A nanobody against an archaeal adenosylmethionine decarboxylase

The surface this nanobody covers is made of two helices and the loops beside them, on adenosylmethionine decarboxylase from the DPANN group of archaea. All structures and binding effects here are computed estimates, which experiments would have to confirm.

Target, possibly a single domain: MKVKKIHGKGNHLIVDAVDVNSKILDDKRFIKNFLKELPKVVEMHTLTRPKVIRATPKEYDTGGITGFVILSESNISIHTYPQEGKFYLDLFSCMEFNVDKAMSYIKEKFQLKNFKKSLLKRGNY

Starting nanobody: QVQLQESGGGLVQAGGSLRLSCAASGSSFILEIMGWYRQAPGKQREFVAISLPTFNVYAGSVKGRFTISRDNAKNTVYLQMNSLEPEDTAVYYCNVFHSGKSYWGQGTQVTVSA

Here is the predicted structure of the unmutated complex.
Amino acid sequence: MKVKKIHGKGNHLIVDAVDVNSKILDDKRFIKNFLKELPKVVEMHTLTRPKVIRATPKEYDTGGITGFVILSESNISIHTYPQEGKFYLDLFSCMEFNVDKAMSYIKEKFQLKNFKKSLLKRGNY
Amino acid sequence: QVQLQESGGGLVQAGGSLRLSCAASGSSFILEIMGWYRQAPGKQREFVAISLPTFNVYAGSVKGRFTISRDNAKNTVYLQMNSLEPEDTAVYYCNVFHSGKSYWGQGTQVTVSA
């Protein structure tokens, strides 16, 4: 029997990035395309089109883009702060996915140089 | 149903080159991501390269030595493997993700001798 994904055992990939190109962080179409591509890279089925919203600047928040997409047993969210050159990404899945492939794609897509990656295991009790 | 057929594997000396091909067939799919994986004896299958519409992504161990390319008219993906080393020895699998499902070929053996 070939190896298959195991429901209820998954990963939560967390990426905090800095020194990212502010133009792409402020580009709704770029972020929407990223949220369309990443599910395919990790071989997960989307239940919705990505929702991408520009947040209005506030007193102590320069604003940016917030997006998410719902997957069959997973979700992806991203929050960008273009004026600070930062973003925060979460890919939570109840199923295992190829983390090295996901990170390689994310690094290439955003041309990452400075980031922190964290990986939490979920559902292993 | 998608069917994948790999070809181009074989035996080569270290420093040599090989070109793998993977033809995809099926009457009702649109291929968005095609890629290559490999599995060495006793190891887990690992990602090698994937082709996306606007750029390609490579595993760190093959970046700069391997090149993935695609001919969409033929539903075929290629892997040009240069500067091969014994550590590249593995069964290479073609993969496509289509309509929420992953499809795999049967694999082609690549053996790199010292």
């Amino acid at each position: 029997m070939k190896v298959k994904k195991i429901h209820g055992k998954g990963n939560h990939l967390i990426v905090d990035a800095v020194d990212v190109n502010s133009k792409i962080l402020d580009d709704k179409r770029f972020i929407k395309n990223f949220l369309k591509e990443l599910p395919k890279v990790v071989e997960m089925h989307t239940l919705t089109r990505p929702k991408v919203i520009r947040a209005t600047p506030k007193e102590y928040d320069t604003g940016g883009i917030t997006g998410f997409v719902i997957l069959s047993e997973s979700n992806i969210s991203i929050h960008t702060y273009p004026q600070e050159g930062k973003f925060y990404l979460d890919l939570f899945s109840c199923m295992e996915f190829n983390v090295d492939k996901a990170m390689s794609y994310i690094k290439e897509k955003f041309q990452l140089k400075n980031f922190k990656k964290s990986l939490l295991k979920r559902g292993n009790y | 149903q998608v069917q994948l057929q790999e070809s181009g594997g074989g035996l080569v000396q270290a420093g040599g080159s090989l070109r793998l091909s993977c033809a995809a067939s099926g009457s009702s799919f649109i291929l968005e991501i095609m890629g290559w994986y490999r599995q060495a004896p006793g190891k887990q299958r690992e990602f090698v390269a994937i082709s996306l519409p606007t750029f390609n992504v490579y595993a760190g161990s093959v970046k700069g030595r391997f090149t993935i390319s695609r001919d969409n008219a033929k539903n075929t993906v290629y892997l040009q493997m240069n500067s091969l080393e014994p550590e590249d020895t593995a069964v290479y699998y073609c993969n496509v993700f289509h309509s929420g499902k992953s499809y795999w070929g049967q694999g082609t053996q690549v053996t790199v001798s010292a």

Residues are numbered sequentially along each chain, without an antibody numbering scheme. Every mutation is in the nanobody, and each mutant is built on and compared with the running best, initially the starting sequence.

Q: What does p.Ile33Thr + p.Phe97Leu do?

A: It brings a large predicted loss. Ile33 in CDR1 rests against target Lys40 and Val41, and Phe97 in CDR3 against Lys40, Glu43 and Met44. The mutant has no reliable pose. Both replacements offer less hydrophobic surface, a plausible cause, though their effects cannot be separated.

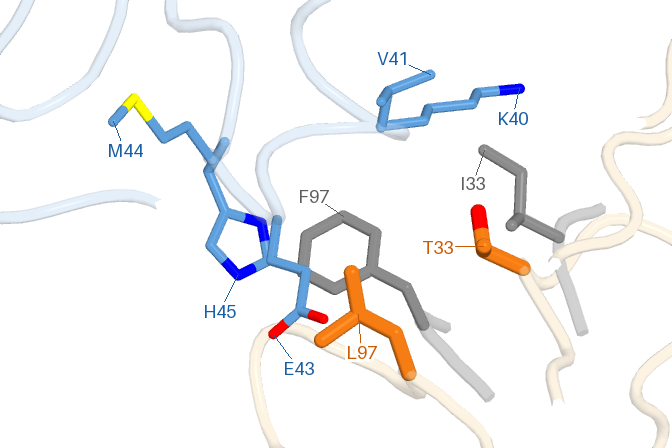
p.Ile33Thr + p.Phe97Leu, with old side chains gray, new ones orange, and target Lys40, Val41, Glu43 and Met44 blue. Each close-up shows one of several predicted models, with close polar atoms joined by dashes; the text goes by what most predictions agree on, which may be fewer bonds.

Q: How does p.Glu32Asp + p.Ser102Asp fare?

A: It is predicted to impair binding severely. Glu32 in CDR1 forms a salt bridge with target Lys40, and Ser102 in CDR3 hydrogen-bonds to Glu43. With both aspartates, the nanobody cannot be placed confidently. Asp32 may be too short, or Asp102 may repel Glu43.

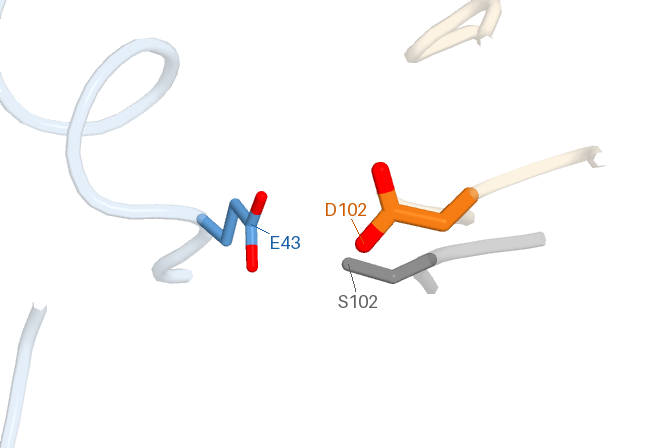
p.Ser102Asp beside target Glu43.

Q: What about p.Phe55Met in CDR2?

A: It outperforms in silico and becomes the running best. Methionine touches the same target residues as phenylalanine: Tyr105, Glu108 and Lys109. The contacts therefore leave the gain unexplained, although a flexible hydrophobic chain may fit this helix more comfortably than a ring.

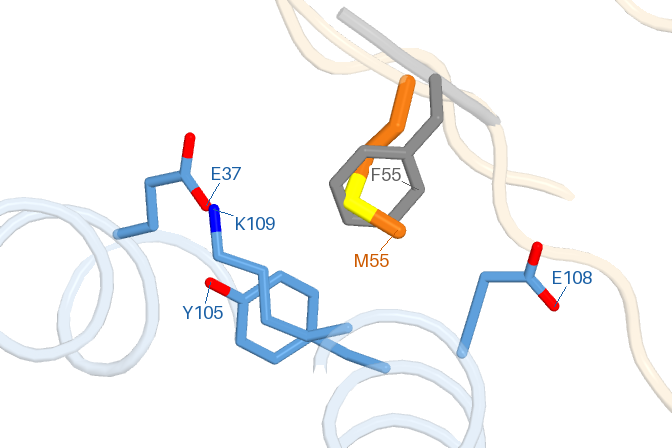
p.Phe55Met with target Tyr105, Glu108 and Lys109.

Q: And p.Met55Arg?

A: This is computed to be strongly unfavorable, so Met55 stays. Its packing against target Tyr105, Glu108 and Lys109 gives way to an uncertain pose. Arginine could in principle pair with Glu108, but a charge near Lys109 may suit this spot poorly.

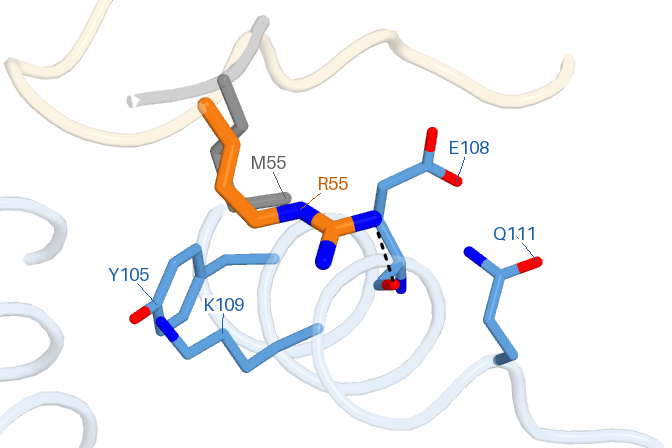
p.Met55Arg with target Tyr105, Glu108 and Lys109.

Q: What follows from p.Leu52Glu?

A: A large predicted loss. Leu52 in CDR2 lies against target Glu37 and Tyr105, and the mutant yields no dependable pose. Glutamate probably costs hydrophobic packing while bringing a like charge toward Glu37.

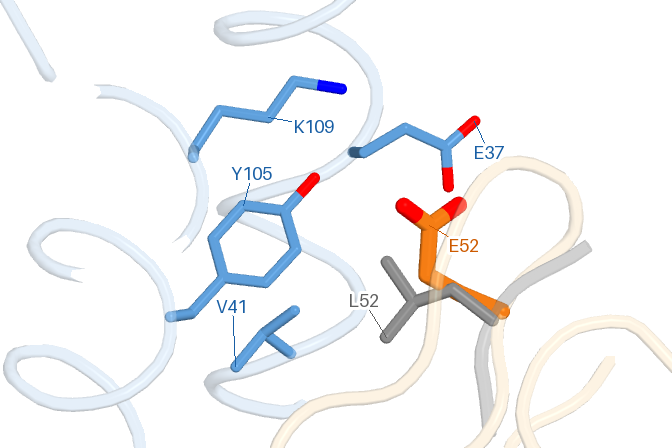
p.Leu52Glu with target Glu37, Val41 and Tyr105.

Q: How does p.Leu52Gly compare?

A: It too is predicted to be very harmful. Gly52 holds no lasting contact where leucine meets target Glu37 and Tyr105, and framework Phe47 loses touch with target Ser104. Since glycine adds no charge, leucine's hydrophobic bulk seems to matter in itself.

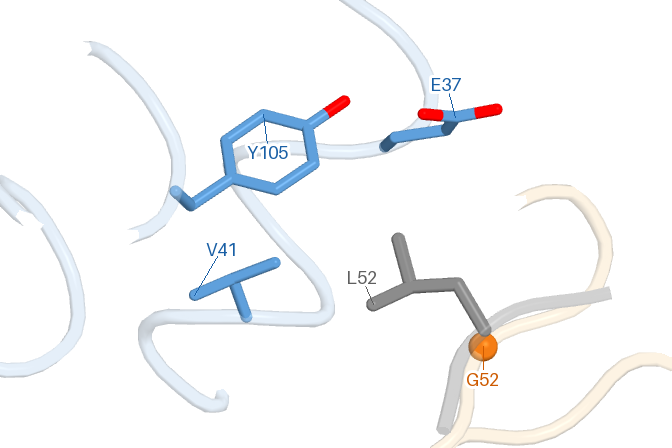
p.Leu52Gly with target Glu37, Val41 and Tyr105.

Q: What does p.Phe97Tyr + p.Ser102Thr do?

A: The pair is predicted to improve binding and joins Met55 in the running best. Tyr97 keeps the ring's packing on target Lys40 and Glu43. Thr102 retains serine's hydrogen bond to Glu43 and also packs against it, presumably through its extra methyl group. Neither mutation can take the credit alone.

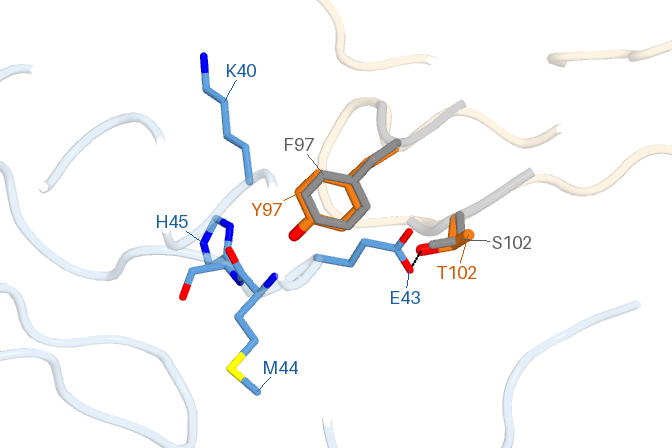
p.Phe97Tyr + p.Ser102Thr with target Lys40, Glu43 and Met44.

Q: What happens with p.Ile33Leu + p.Ile50Phe?

A: There is a predicted gain, and both are carried forward. Leu33 keeps target Val41 but lets go of Lys40. In CDR2, Phe50 preserves isoleucine's contacts with Val41 and Lys101 and also reaches Tyr105, while the nanobody's Thr54 gains a hydrogen bond to target Glu37. The larger ring may fill the space between the helices better, though its contribution is not isolated.

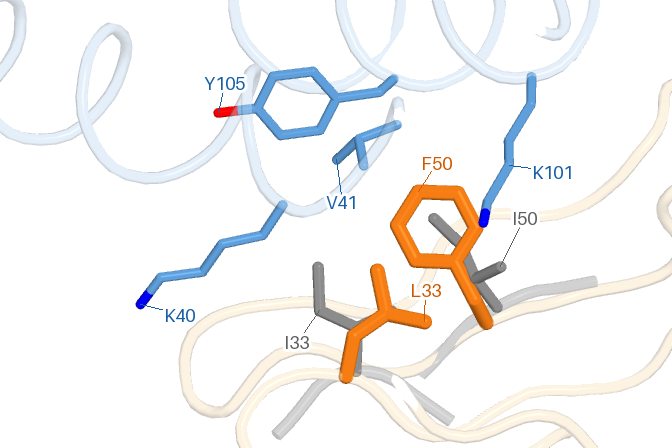
p.Ile33Leu + p.Ile50Phe with target Lys40, Val41, Lys101 and Tyr105.

Q: How does p.Phe50Tyr + p.Leu52Ile fare?

A: It underperforms in silico and is dropped. Tyr50 still meets target Val41 and Lys101, adding a hydrogen bond to the Lys101 backbone, but loses Tyr105. Ile52 keeps leucine's partners, Glu37 and Tyr105, while the nanobody's Thr102 stops packing on Glu43. The new bond apparently does not repay the lost packing.

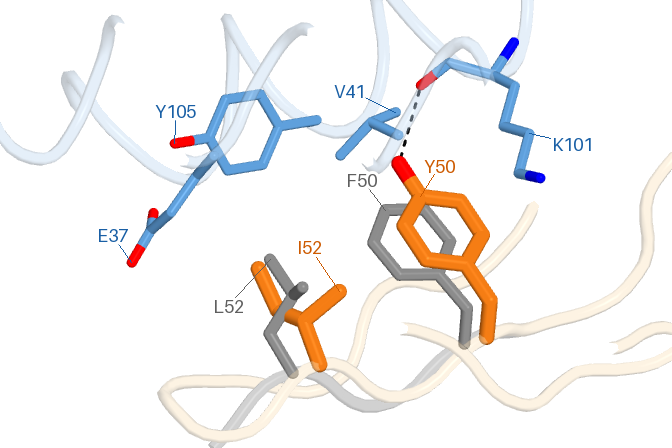
p.Phe50Tyr + p.Leu52Ile with target Glu37, Val41, Lys101 and Tyr105.

Q: And p.Leu52Ile + p.Tyr58Ile?

A: This is predicted to be harmless, with no clear gain, so the running best stands. Ile52 holds target Glu37 but not Tyr105. Tyr58 in CDR2 only grazes target Ser104, and Ile58 has no stable contact. Ile52 appears tolerable here, which points toward Tyr50 as the likelier problem in the previous mutant.

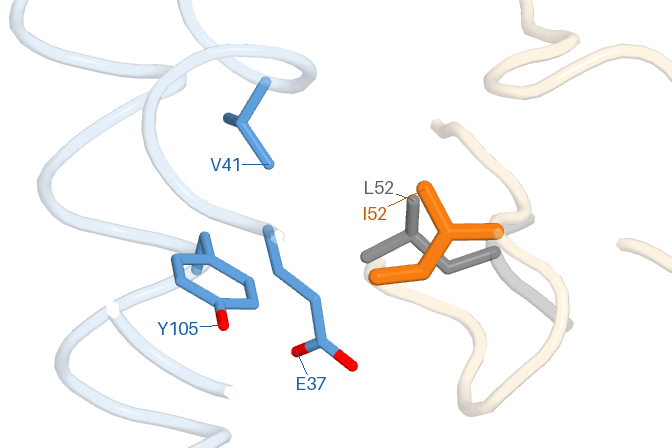
p.Leu52Ile with target Glu37, Val41 and Tyr105.

Q: What does p.Asn95Gly + p.Tyr97Ile do?

A: It is computed to be highly unfavorable. Asn95 in CDR3 merely brushes target Glu43 and Lys101, whereas Tyr97 packs on Lys40 and Glu43 and, in the running best, hydrogen-bonds to the Met44 backbone. No trustworthy pose emerges. Losing the ring may be responsible, but glycine could also loosen CDR3.

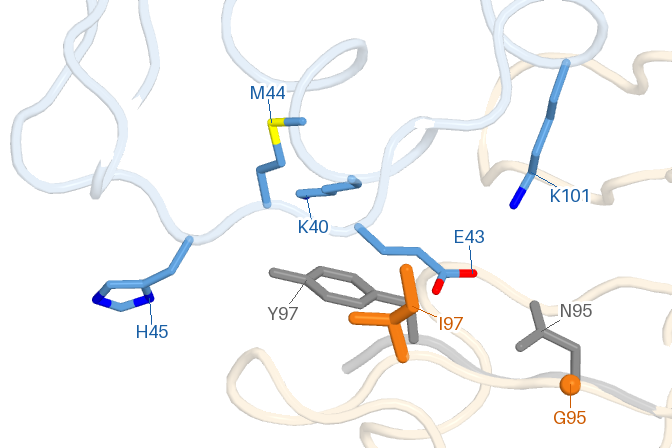
p.Asn95Gly + p.Tyr97Ile laid onto the earlier design's pose, with target Lys40, Glu43, Met44 and Lys101.

Q: What about the reversion p.Tyr97Phe + p.Thr102Ser?

A: It is computed to be neutral, and Tyr97 and Thr102 remain. Phe97 trades the hydrogen bond to target Met44 for packing against it. Ser102 keeps the bond to Glu43 without threonine's packing. Elsewhere, the nanobody's Leu33 picks up Lys40 and its Tyr37 bonds to Glu43, perhaps compensating. The pair's earlier advantage seems to depend on the surrounding sequence.

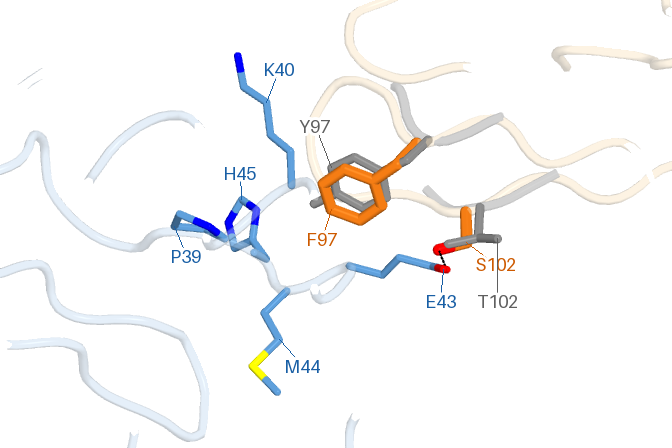
p.Tyr97Phe + p.Thr102Ser with target Lys40, Glu43 and Met44.

Q: What comes of p.Gly100Arg in CDR3?

A: Predicted binding is essentially unchanged, and the mutation is not kept. Glycine hardly reaches target His45, while arginine both packs against it and forms a hydrogen bond. Such contacts at an exposed edge may only just pay for immobilizing a long side chain.

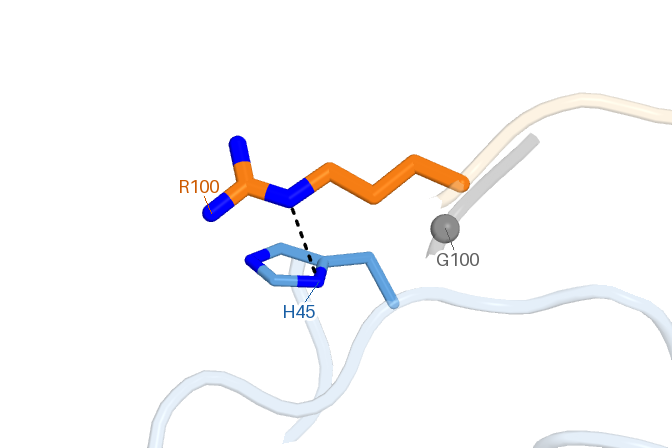
p.Gly100Arg beside target His45.

Q: How does p.Leu33Ile + p.Phe50Asp fare?

A: The result is a large predicted loss. Ile33 regains target Lys40 alongside Val41. Asp50 forms a salt bridge with Lys101 but gives up the ring's packing on Val41, Lys101 and Tyr105. The nanobody's Phe47 and Leu52 also lose Ser104 and Glu37, respectively. Earlier running bests carry Ile33, so a charge in this hydrophobic patch is the likelier cause.

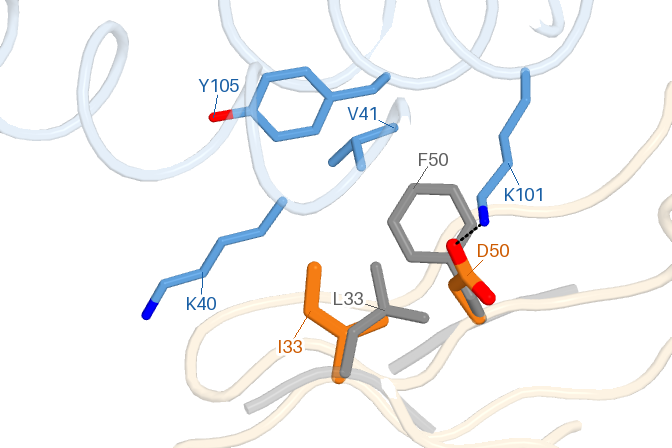
p.Leu33Ile + p.Phe50Asp with target Val41, Lys101 and Tyr105.

Q: What does p.Leu33Lys do?

A: It underperforms badly in silico. Where leucine touches only target Val41, lysine also reaches Lys40 and forms a salt bridge with Glu43. However, it sits close to the like charge of target Lys101, and the nanobody's Phe50 loses Tyr105. Repulsion and disturbed packing probably outweigh the added contacts.

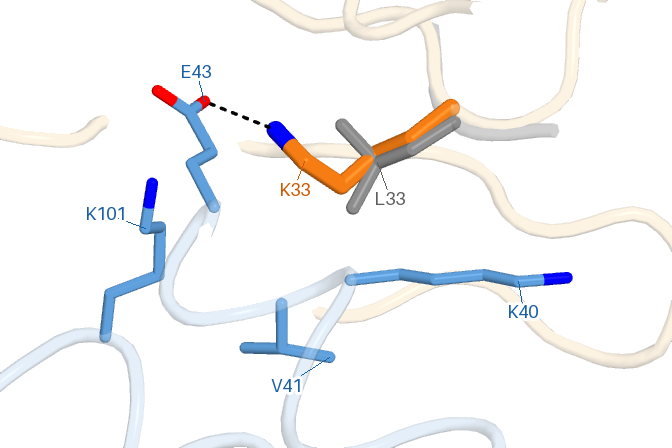
p.Leu33Lys with target Lys40, Val41, Glu43 and Lys101.

Q: And p.Tyr97Glu?

A: It is predicted to impair binding sharply. Glu97 keeps target Lys40 but loses tyrosine's packing on Glu43 and its bond to the Met44 backbone. The pose shifts, parting the nanobody's Thr54 from Glu37 and Thr102 from Glu43. A small acid near Glu43 seems a poor substitute for a broad ring.

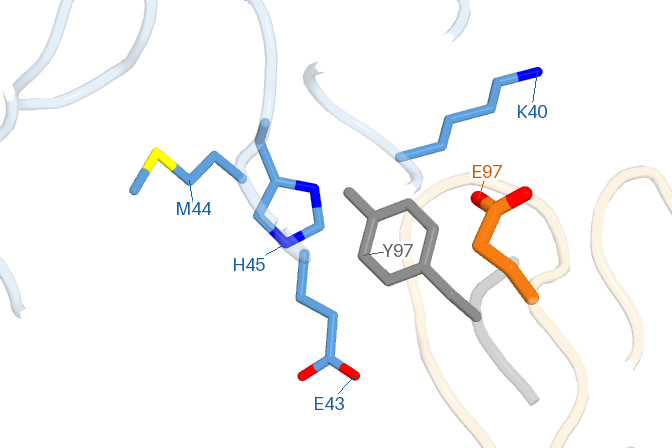
p.Tyr97Glu with target Lys40, Glu43 and Met44.

The best design overall carries p.Ile33Leu + p.Ile50Phe + p.Phe55Met + p.Phe97Tyr + p.Ser102Thr. It shows a large predicted gain over the start and has a confidently modelled interface.

Final nanobody: QVQLQESGGGLVQAGGSLRLSCAASGSSFILELMGWYRQAPGKQREFVAFSLPTMNVYAGSVKGRFTISRDNAKNTVYLQMNSLEPEDTAVYYCNVYHSGKTYWGQGTQVTVSA

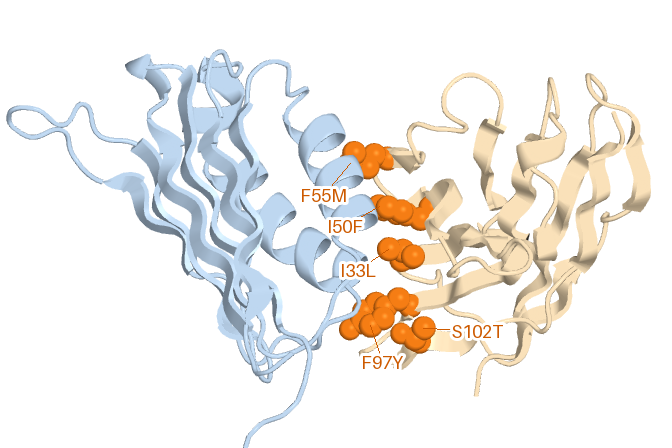
The final complex, with the target pale blue, the nanobody pale orange, and side chains that differ from the start as orange spheres.

For this target, the predictions favor hydrophobic cover over Val41, Tyr105 and the carbon chains of nearby charged residues. On the nanobody, that means leucine or isoleucine at 33, phenylalanine at 50, leucine or possibly isoleucine at 52, methionine at 55, and tyrosine or phenylalanine at 97. Phe47 and Val57, never varied, extend the packing along the target helix bearing Ser104.

Polar contacts complete the modelled interface. Threonine or serine at nanobody position 102 bonds to target Glu43, while nanobody Glu32, Tyr37, Thr54 and Lys63 pair with target Lys40, Lys101, Glu37 and Glu108, respectively.

The predictions argue against stripping bulk from nanobody position 52 or the ring from 97, and against the charges tried at 33, 50, 52, 55 and 97. Although this surface is rich in lysine and glutamate, they favor keeping the packing over trading it for a salt bridge.